# Side-chain changes in a nanobody against a nucleotidyl transferase domain

The surface this nanobody covers combines a helix face, neighboring strands and loops carrying acidic and hydrophobic residues. It belongs to a polymerase nucleotidyl transferase domain-containing protein from unclassified Anaerolineae. All structures and binding effects here are computed, not measured.

Target: MAQSVAQISRLHGLDKKARLSRAVRASLSNFQNRALAMYPDAISRIILYGSYARGDATPESDLDVMVVIRREKQPTKTYIGGPGDIRWKKLVNAAVDSMVDDGPFVSVMVVGEEMYQSELPVTEAARDEGMVLWTAQPT

Starting nanobody: QVQLQESGGGLVQAGGSLRLSCAASGSDISGYQVGWYRQAPGKQREFVAISVADQTAEAGSVKGRFTISRDNAKNTVYLQMNSLEPEDTAVYYCNVKVLITHYWGQGTQVTVSA

Structure prediction before any mutation:
């Protein structure tokens, strides 16, 4: 049977990723796999942003990745993505472990859903220019 | 809100060593990502080393030769550079990422002669 429209859309998304270098694709795949293995339920989105998403990166550019964390009940959880957030620590460590020999530094920003929706320059850029690498199913 | 002042750069012979320092003021940088980047003449600024969470990472070209460290009591970040090569010649910048904001120092020149 011929490919469905949904299958064609998935192939086009893979085409966009294939325009990135092999090292960049490997680093992104390594990071995505590690992050989702650790936090399959907490992560709502993984987004490539910055120069690699805009298409103006150089070999010296950092690979900017944003991880969006689902809202959750926590007494003092306004610090999502800060030094006291164990998920931030684990995700940053996973980004370091995801680097390949000829690839860029994987720079991870962890934000909560409220921050992701805010009108700060970096979150607006991620929403407007970012390439969504993974998104969770609705729960 | 964070001010960064690098020091320790200079002229050194190939094979030599230098230690860069980055003193932070305005805010306590403990727990945040800190790092060193460099920019050689005619090139874009590139990653050298970072310290984040309980890990460090170095660019492949400097791994085994450069070591990032920090002294939180002094609010200071260091880069120990050993076995320097002419290709390490660049302006070295200290960086601190506080949540979504990057702070940069003014840079310190490192020149490695053959």
């Amino acid at each position: 049977m011929a490919q469905s429209v949904a299958q064609i859309s998935r192939l086009h998304g893979l085409d966009k990723k294939a325009r990135l270098s092999r090292a960049v694709r490997a680093s992104l795949s390594n990071f995505q796999n590690r992050a989702l293995a650790m936090y399959p339920d907490a992560i709502s989105r993984i987004i490539l942003y910055g120069s690699y998403a805009r298409g103006d990166a150089t070999p010296e550019s950092d690979l900017d990745v944003m991880v969006v964390i689902r809202r959750e009940k926590q007494p003092t959880k306004t610090y999502i993505g800060g030094p006291g957030d164990i998920r931030w620590k684990k995700l940053v460590n996973a980004a370091v472990d995801s680097m390949v020999d000829d690839g860029p530094f994987v720079s991870v920003m962890v934000v909560g859903e409220e921050m992701y929706q805010s009108e700060l320059p970096v979150t607006e850029a991620a929403r407007d220019e970012g390439m969504v690498l993974w998104t969770a199913q609705p729960t | 809100q964070v001010q960064l002042q690098e020091s320790g750069g200079g002229l050194v012979q190939a094979g030599g060593s230098l230690r860069l320092s980055c003193a932070a003021s305005g805010s306590d940088i403990s727990g945040y990502q800190v790092g060193w980047y460099r920019q050689a003449p005619g090139k874009q600024r590139e990653f050298v080393a970072i310290s984040v969470a309980d890990q460090t990472a170095e660019a492949g070209s400097v791994k085994g030769r450069f070591t990032i460290s920090r002294d939180n009591a002094k609010n200071t970040v260091y880069l120990q550079m050993n076995s320097l090569e002419p290709e390490d010649t660049a302006v070295y910048y200290c960086n601190v990422k506080v949540l979504i904001t990057h702070y940069w120092g003014q840079g310190t020149q490192v020149t490695v002669s053959a």

Numbering is sequential along each chain, with no antibody scheme. Each variant is built on the baseline, the best design so far, and carries two changes, so their separate effects remain uncertain.

## Q to K at position 33, D to S at position 54

Q33 in the binder's CDR1 grazes target F105, and D54 in CDR2 grazes target N93. This variant is a drop, predicted to bind far worse. It has no reliable pose, and the faint original contacts don't explain the loss.

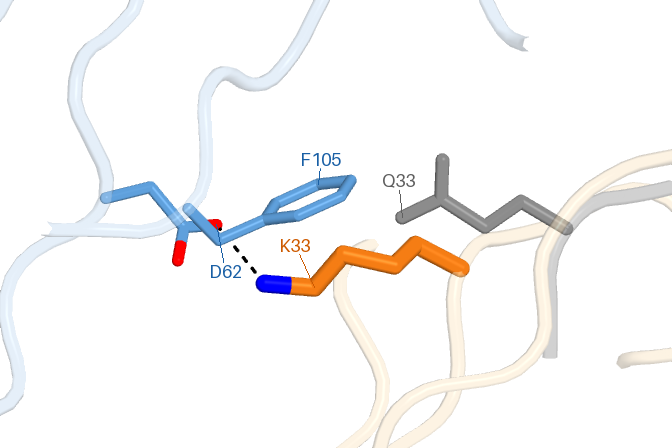
Q to K at position 33 near target D62 and F105, with the old side chain gray, the new one orange and target residues blue. In every panel, a dashed line is a polar contact in that particular model; a bond that most other predictions lack is treated as absent in the text.

## V to L at position 52, Q to M at position 55

Both sit in CDR2, facing the target helix: V52 against W88 and V92, Q55 against N93 and V96. Per the model, the pair probably impairs recognition severely. No convincing complex emerges. Leucine's different branching or the loss of a polar tip at 55 could be responsible.

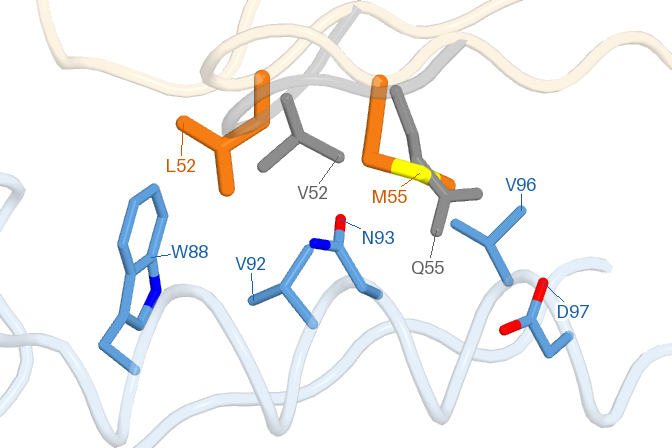
V to L at position 52 and Q to M at position 55, overlaid on the earlier pose near target W88, V92, N93 and V96.

## A to I at position 53, L to K at position 99

Binder A53 rests against target K89, while L99 in CDR3 brushes target G81, G82 and M109. Computationally, this variant compares very unfavorably with the baseline. Its placement is uncertain, but branching at 53 or a charge near target M109 might fit badly.

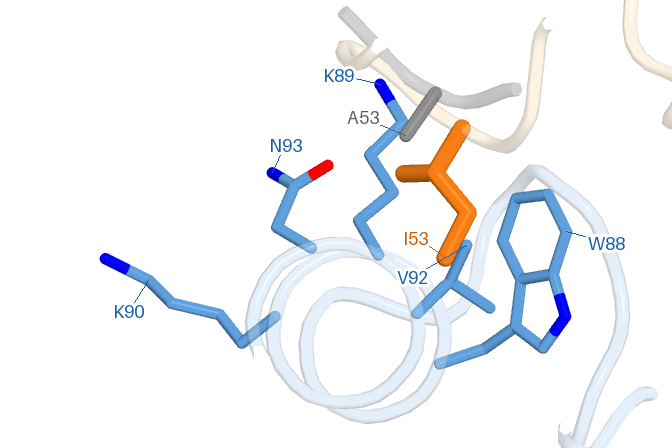
A to I at position 53, overlaid on the earlier pose near target W88, K89 and V92.

## I to V at position 100, H to R at position 102

In CDR3, I100 contacts target M109, L120 and V122, while H102 has no lasting partner. With these changes, the predicted hold tightens, and both enter the baseline.

V100 keeps target M109 and V122 but gives up L120. R102 forms a salt bridge with target D62. Arginine's reach and dependable positive charge suit an acidic loop, making that bridge a plausible source of the gain.

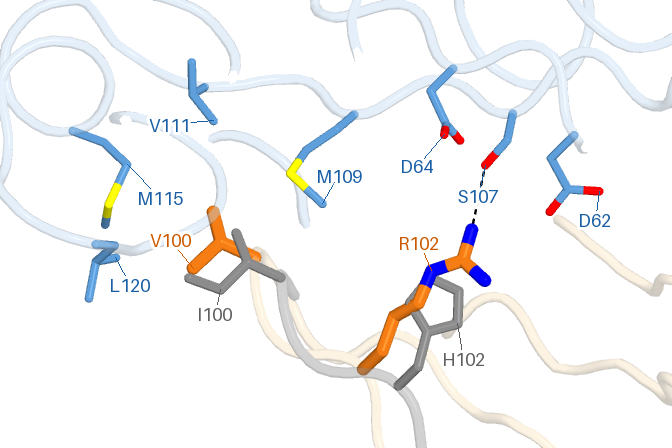
I to V at position 100 and H to R at position 102, with target D62, D64, M109 and L120.

## G to N at position 31, D to S at position 54

G31 in CDR1 skims target P83 and W88, and binder D54 now has a salt bridge with target K89. This one is a drop, with much weaker predicted binding.

N31 settles against P83, but S54 finds no steady partner, and binder A57 loses target M99. The missing charge pair may matter, as may glycine's backbone freedom.

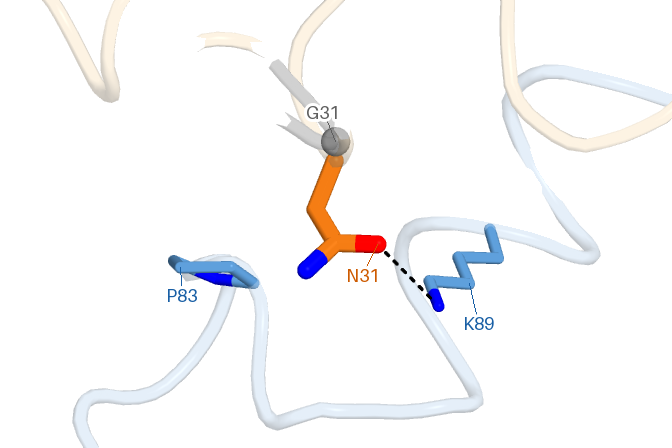
G to N at position 31, with target P83 and K89.

## S to L at position 30, Y to N at position 32

These CDR1 residues meet target P83, S30 only lightly and Y32 more fully. The model says the changes probably impair recognition. Neither replacement keeps a steady contact, which suggests that leucine cannot make up for removing the aromatic ring beside the proline.

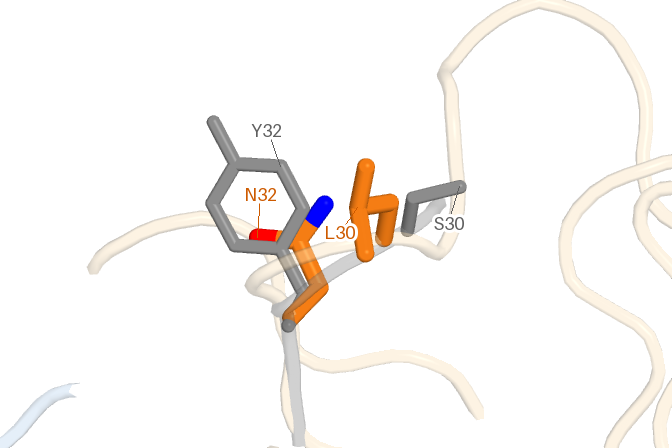
S to L at position 30 and Y to N at position 32, with the old binder overlaid on the new pose and no target residue close enough to draw.

## G to F at position 31, Q to R at position 55

Binder G31 still skims target P83 and W88. Q55 lies against target N93 and V96 and hydrogen-bonds to D97 and the N93 backbone. Computationally, the variant binds favorably compared with the baseline and replaces it.

F31 rests against P83, a typical pairing of aromatic ring and proline. R55 lies along N93, V96 and D97 and forms a salt bridge with D97. Binder V52 loses target W88, but framework R45 and F47 gain backbone hydrogen bonds to target E60 and P59, so the benefit may be spread across the interface.

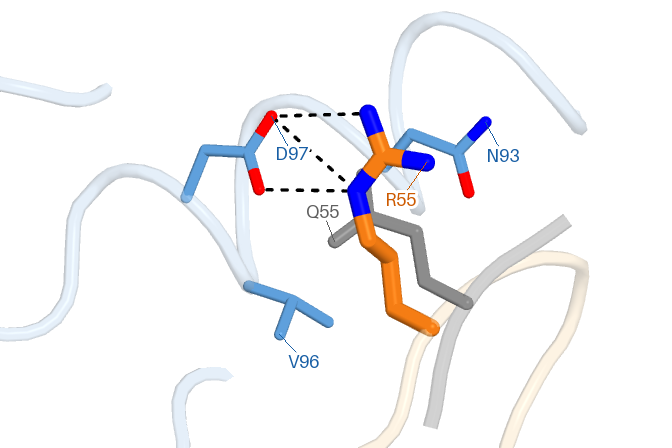
Q to R at position 55, with target N93, V96 and D97.

## V to I at position 52, D to E at position 54

Binder V52 touches target V92 and F105. D54 pairs with target K89 and hydrogen-bonds to N93. With these changes, the modelled hold is essentially unchanged, so the baseline stays.

I52 adds target W88, while E54 keeps the salt bridge but loses the N93 bonds. A small gain and a small loss may cancel.

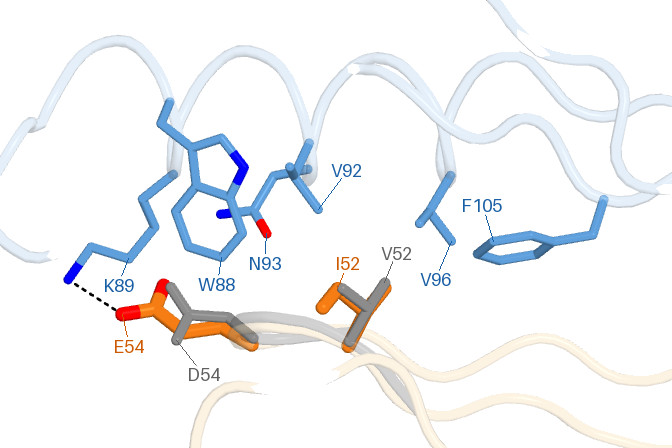
V to I at position 52 and D to E at position 54, with target W88, K89, V92 and N93.

## D to T at position 54, R to K at position 55

Binder D54 engages target K89 and N93, while R55 spans target N93, V96 and D97. This variant is a drop, expected to bind worse.

T54 hydrogen-bonds to N93 but cannot form the K89 salt bridge. K55 keeps its bridge to D97 but lies less closely against it. Either the lost negative charge or the loss of arginine's broad tip could account for the decline.

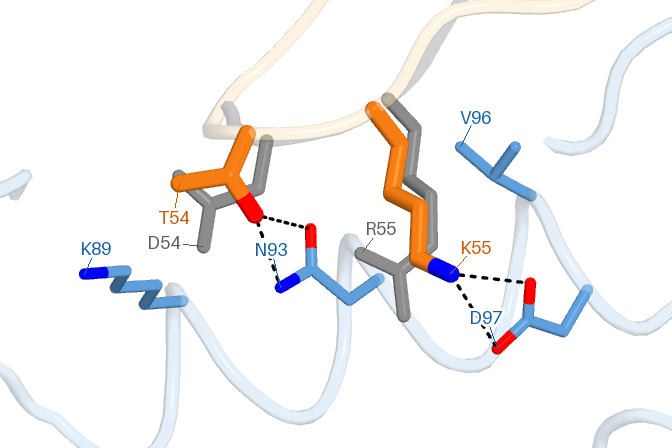
D to T at position 54 and R to K at position 55, with target K89, N93, V96 and D97.

## V to I at position 52, A to L at position 53

Binder V52 contacts target V92 and F105, and A53 now sits against target W88 and V92. Per the model, this pair probably enhances recognition, and it becomes the baseline.

I52 covers W88 and V92, and L53 covers both plus K89. Larger aliphatic side chains likely bury this helix face more fully. Binder D54 loses its salt bridge to target K89, so that bridge appears dispensable here.

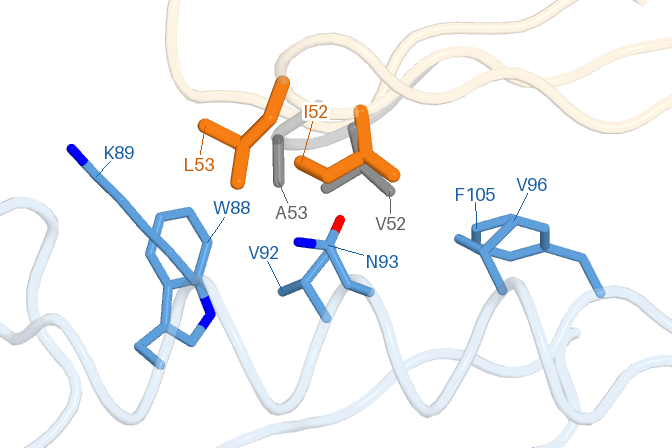
V to I at position 52 and A to L at position 53, with target W88, K89, V92 and F105.

## I to L at position 50, R to Q at position 102

I50 in CDR2 leans on target F105, and binder R102 pairs with target D62. Computationally, the variant binds far less favorably than the baseline.

L50 keeps F105, but Q102 only brushes target E60. The hydrogen bonds from binder Q33 to target S107 and from binder R45 to the target E60 backbone also disappear. Losing the positive charge beside the acidic loop is the likelier cause.

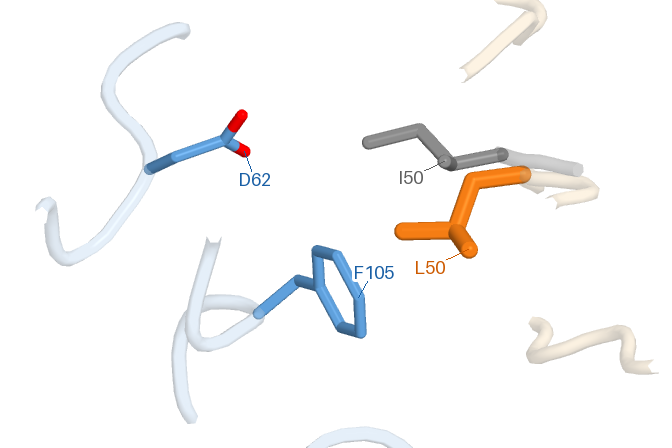
I to L at position 50, with target D62 and F105.

## I to F at position 52, R to Y at position 55

Binder I52 covers target W88 and V92, while R55 bonds to target N93 and D97 and lies against V96. With these aromatics, the predicted hold loosens sharply. The model finds no dependable pose. The rings may crowd the helix, and tyrosine cannot supply a salt bridge.

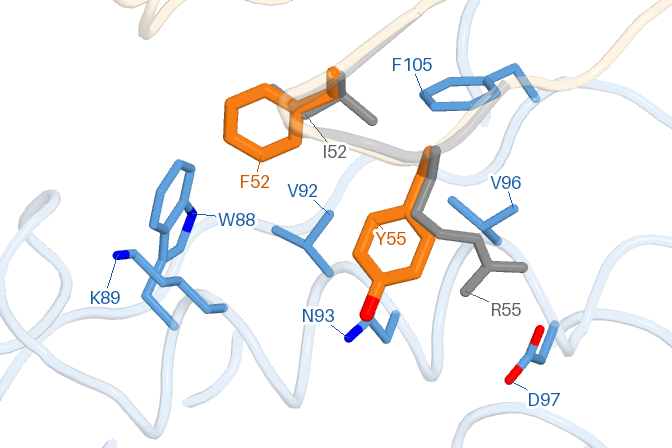
I to F at position 52 and R to Y at position 55, overlaid on the earlier pose near target W88, V92, N93 and D97.

## I to W at position 50, L to V at position 53

Binder I50 touches target F105, and L53 spans target W88, K89 and V92. This is a drop, with far poorer computed binding.

W50 reaches target V96 and M99 as well as F105, while V53 loses V92. Binder Q33 loses its hydrogen bonds to target D62 and S107. The bulky indole may gain its contacts by disturbing that polar network.

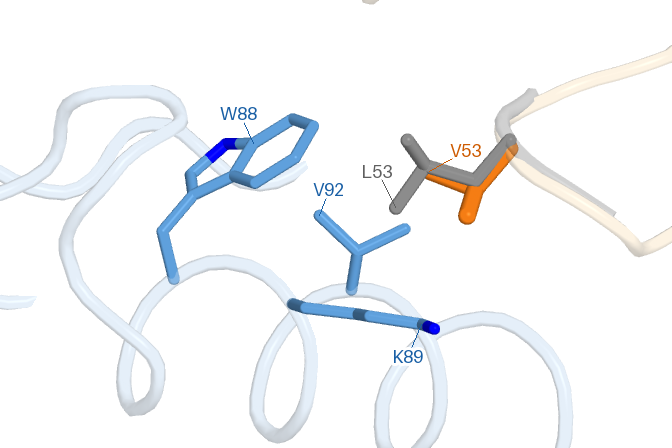
L to V at position 53, with target W88, K89 and V92.

## R to H at position 55, K to Y at position 97

Binder R55 forms a salt bridge with target D97. Binder K97, in CDR3, bridges target D62 and D64 and hydrogen-bonds to S107. The model suggests these changes probably impair recognition badly, and it cannot place the binder with confidence. Histidine is mostly neutral and tyrosine uncharged, so both acidic sites likely lose a partner.

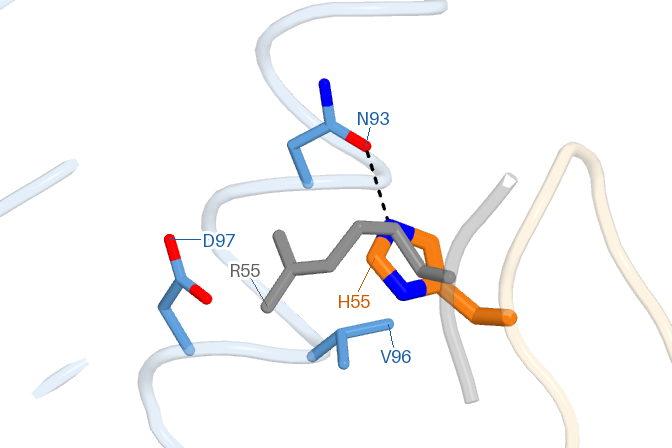
R to H at position 55, with target N93, V96 and D97.

## Q to A at position 33, L to F at position 53

Binder Q33 hydrogen-bonds to target D62 and S107 and touches F105, while L53 covers target W88, K89 and V92. Computationally, the variant binds unfavorably compared with the baseline.

A33 keeps only F105. F53 retains leucine's partners, but binder I52 loses W88. The missing hydrogen bonds probably contribute, and the ring may also displace its neighbor.

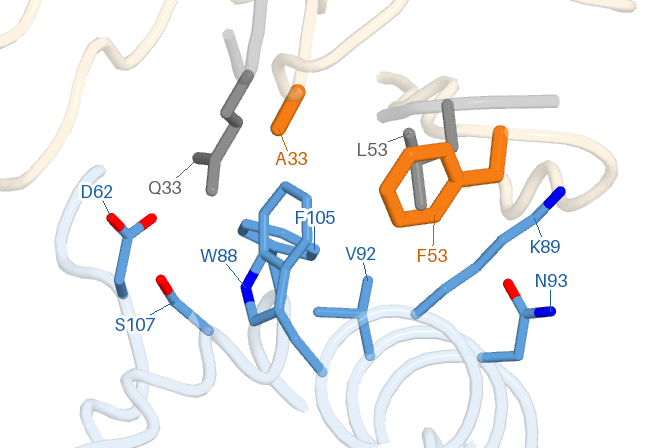
Q to A at position 33 and L to F at position 53, with target D62, W88, V92, F105 and S107.

## I to G at position 52, V to L at position 100

Binder I52 sits against target W88 and V92, and V100 against target V122. With these changes, the modelled hold loosens greatly.

L100 keeps V122, but G52 merely grazes target V96. Binder Q33 picks up V92 and loses target D62 and S107, suggesting a rearrangement around the gap left at 52.

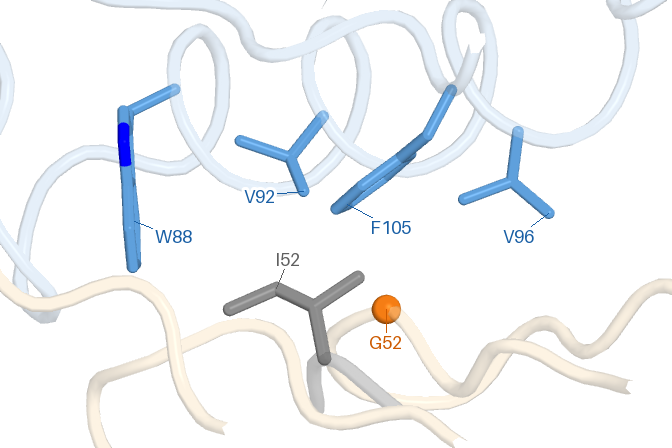
I to G at position 52, with target W88, V92, V96 and F105.

## What this target wants from a binder

The best design carries F31, I52, L53, R55, V100 and R102. It is predicted to bind far better than the start, with a confidently modelled interface.

Final nanobody: QVQLQESGGGLVQAGGSLRLSCAASGSDISFYQVGWYRQAPGKQREFVAISILDRTAEAGSVKGRFTISRDNAKNTVYLQMNSLEPEDTAVYYCNVKVLVTRYWGQGTQVTVSA

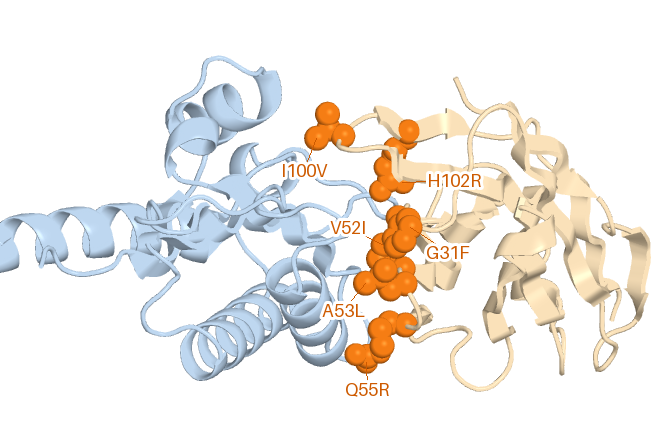
The final complex, with the target pale blue, the binder pale orange and the changed side chains as orange spheres.

The predictions favor positive charge opposite the target's aspartates: binder R55 for D97, binder K97 for D62 and D64, and binder R102 for D62. Binder Q33 adds hydrogen bonds to target D62 and S107, while framework R45 and F47 pair through their backbones with target E60 and P59.

On the hydrophobic patches, they favor medium aliphatic side chains: binder I52 and L53 over target W88 and V92, I50 against F105, and V100 against V122. An aromatic ring at binder position 31 appears to suit target P83.

Although every change was tested alongside another, the predictions argue against removing those positive charges, replacing binder Q33, Y32 or L53, putting serine or threonine at 54, leaving a gap at 52, or adding aromatic bulk at 50 or 52.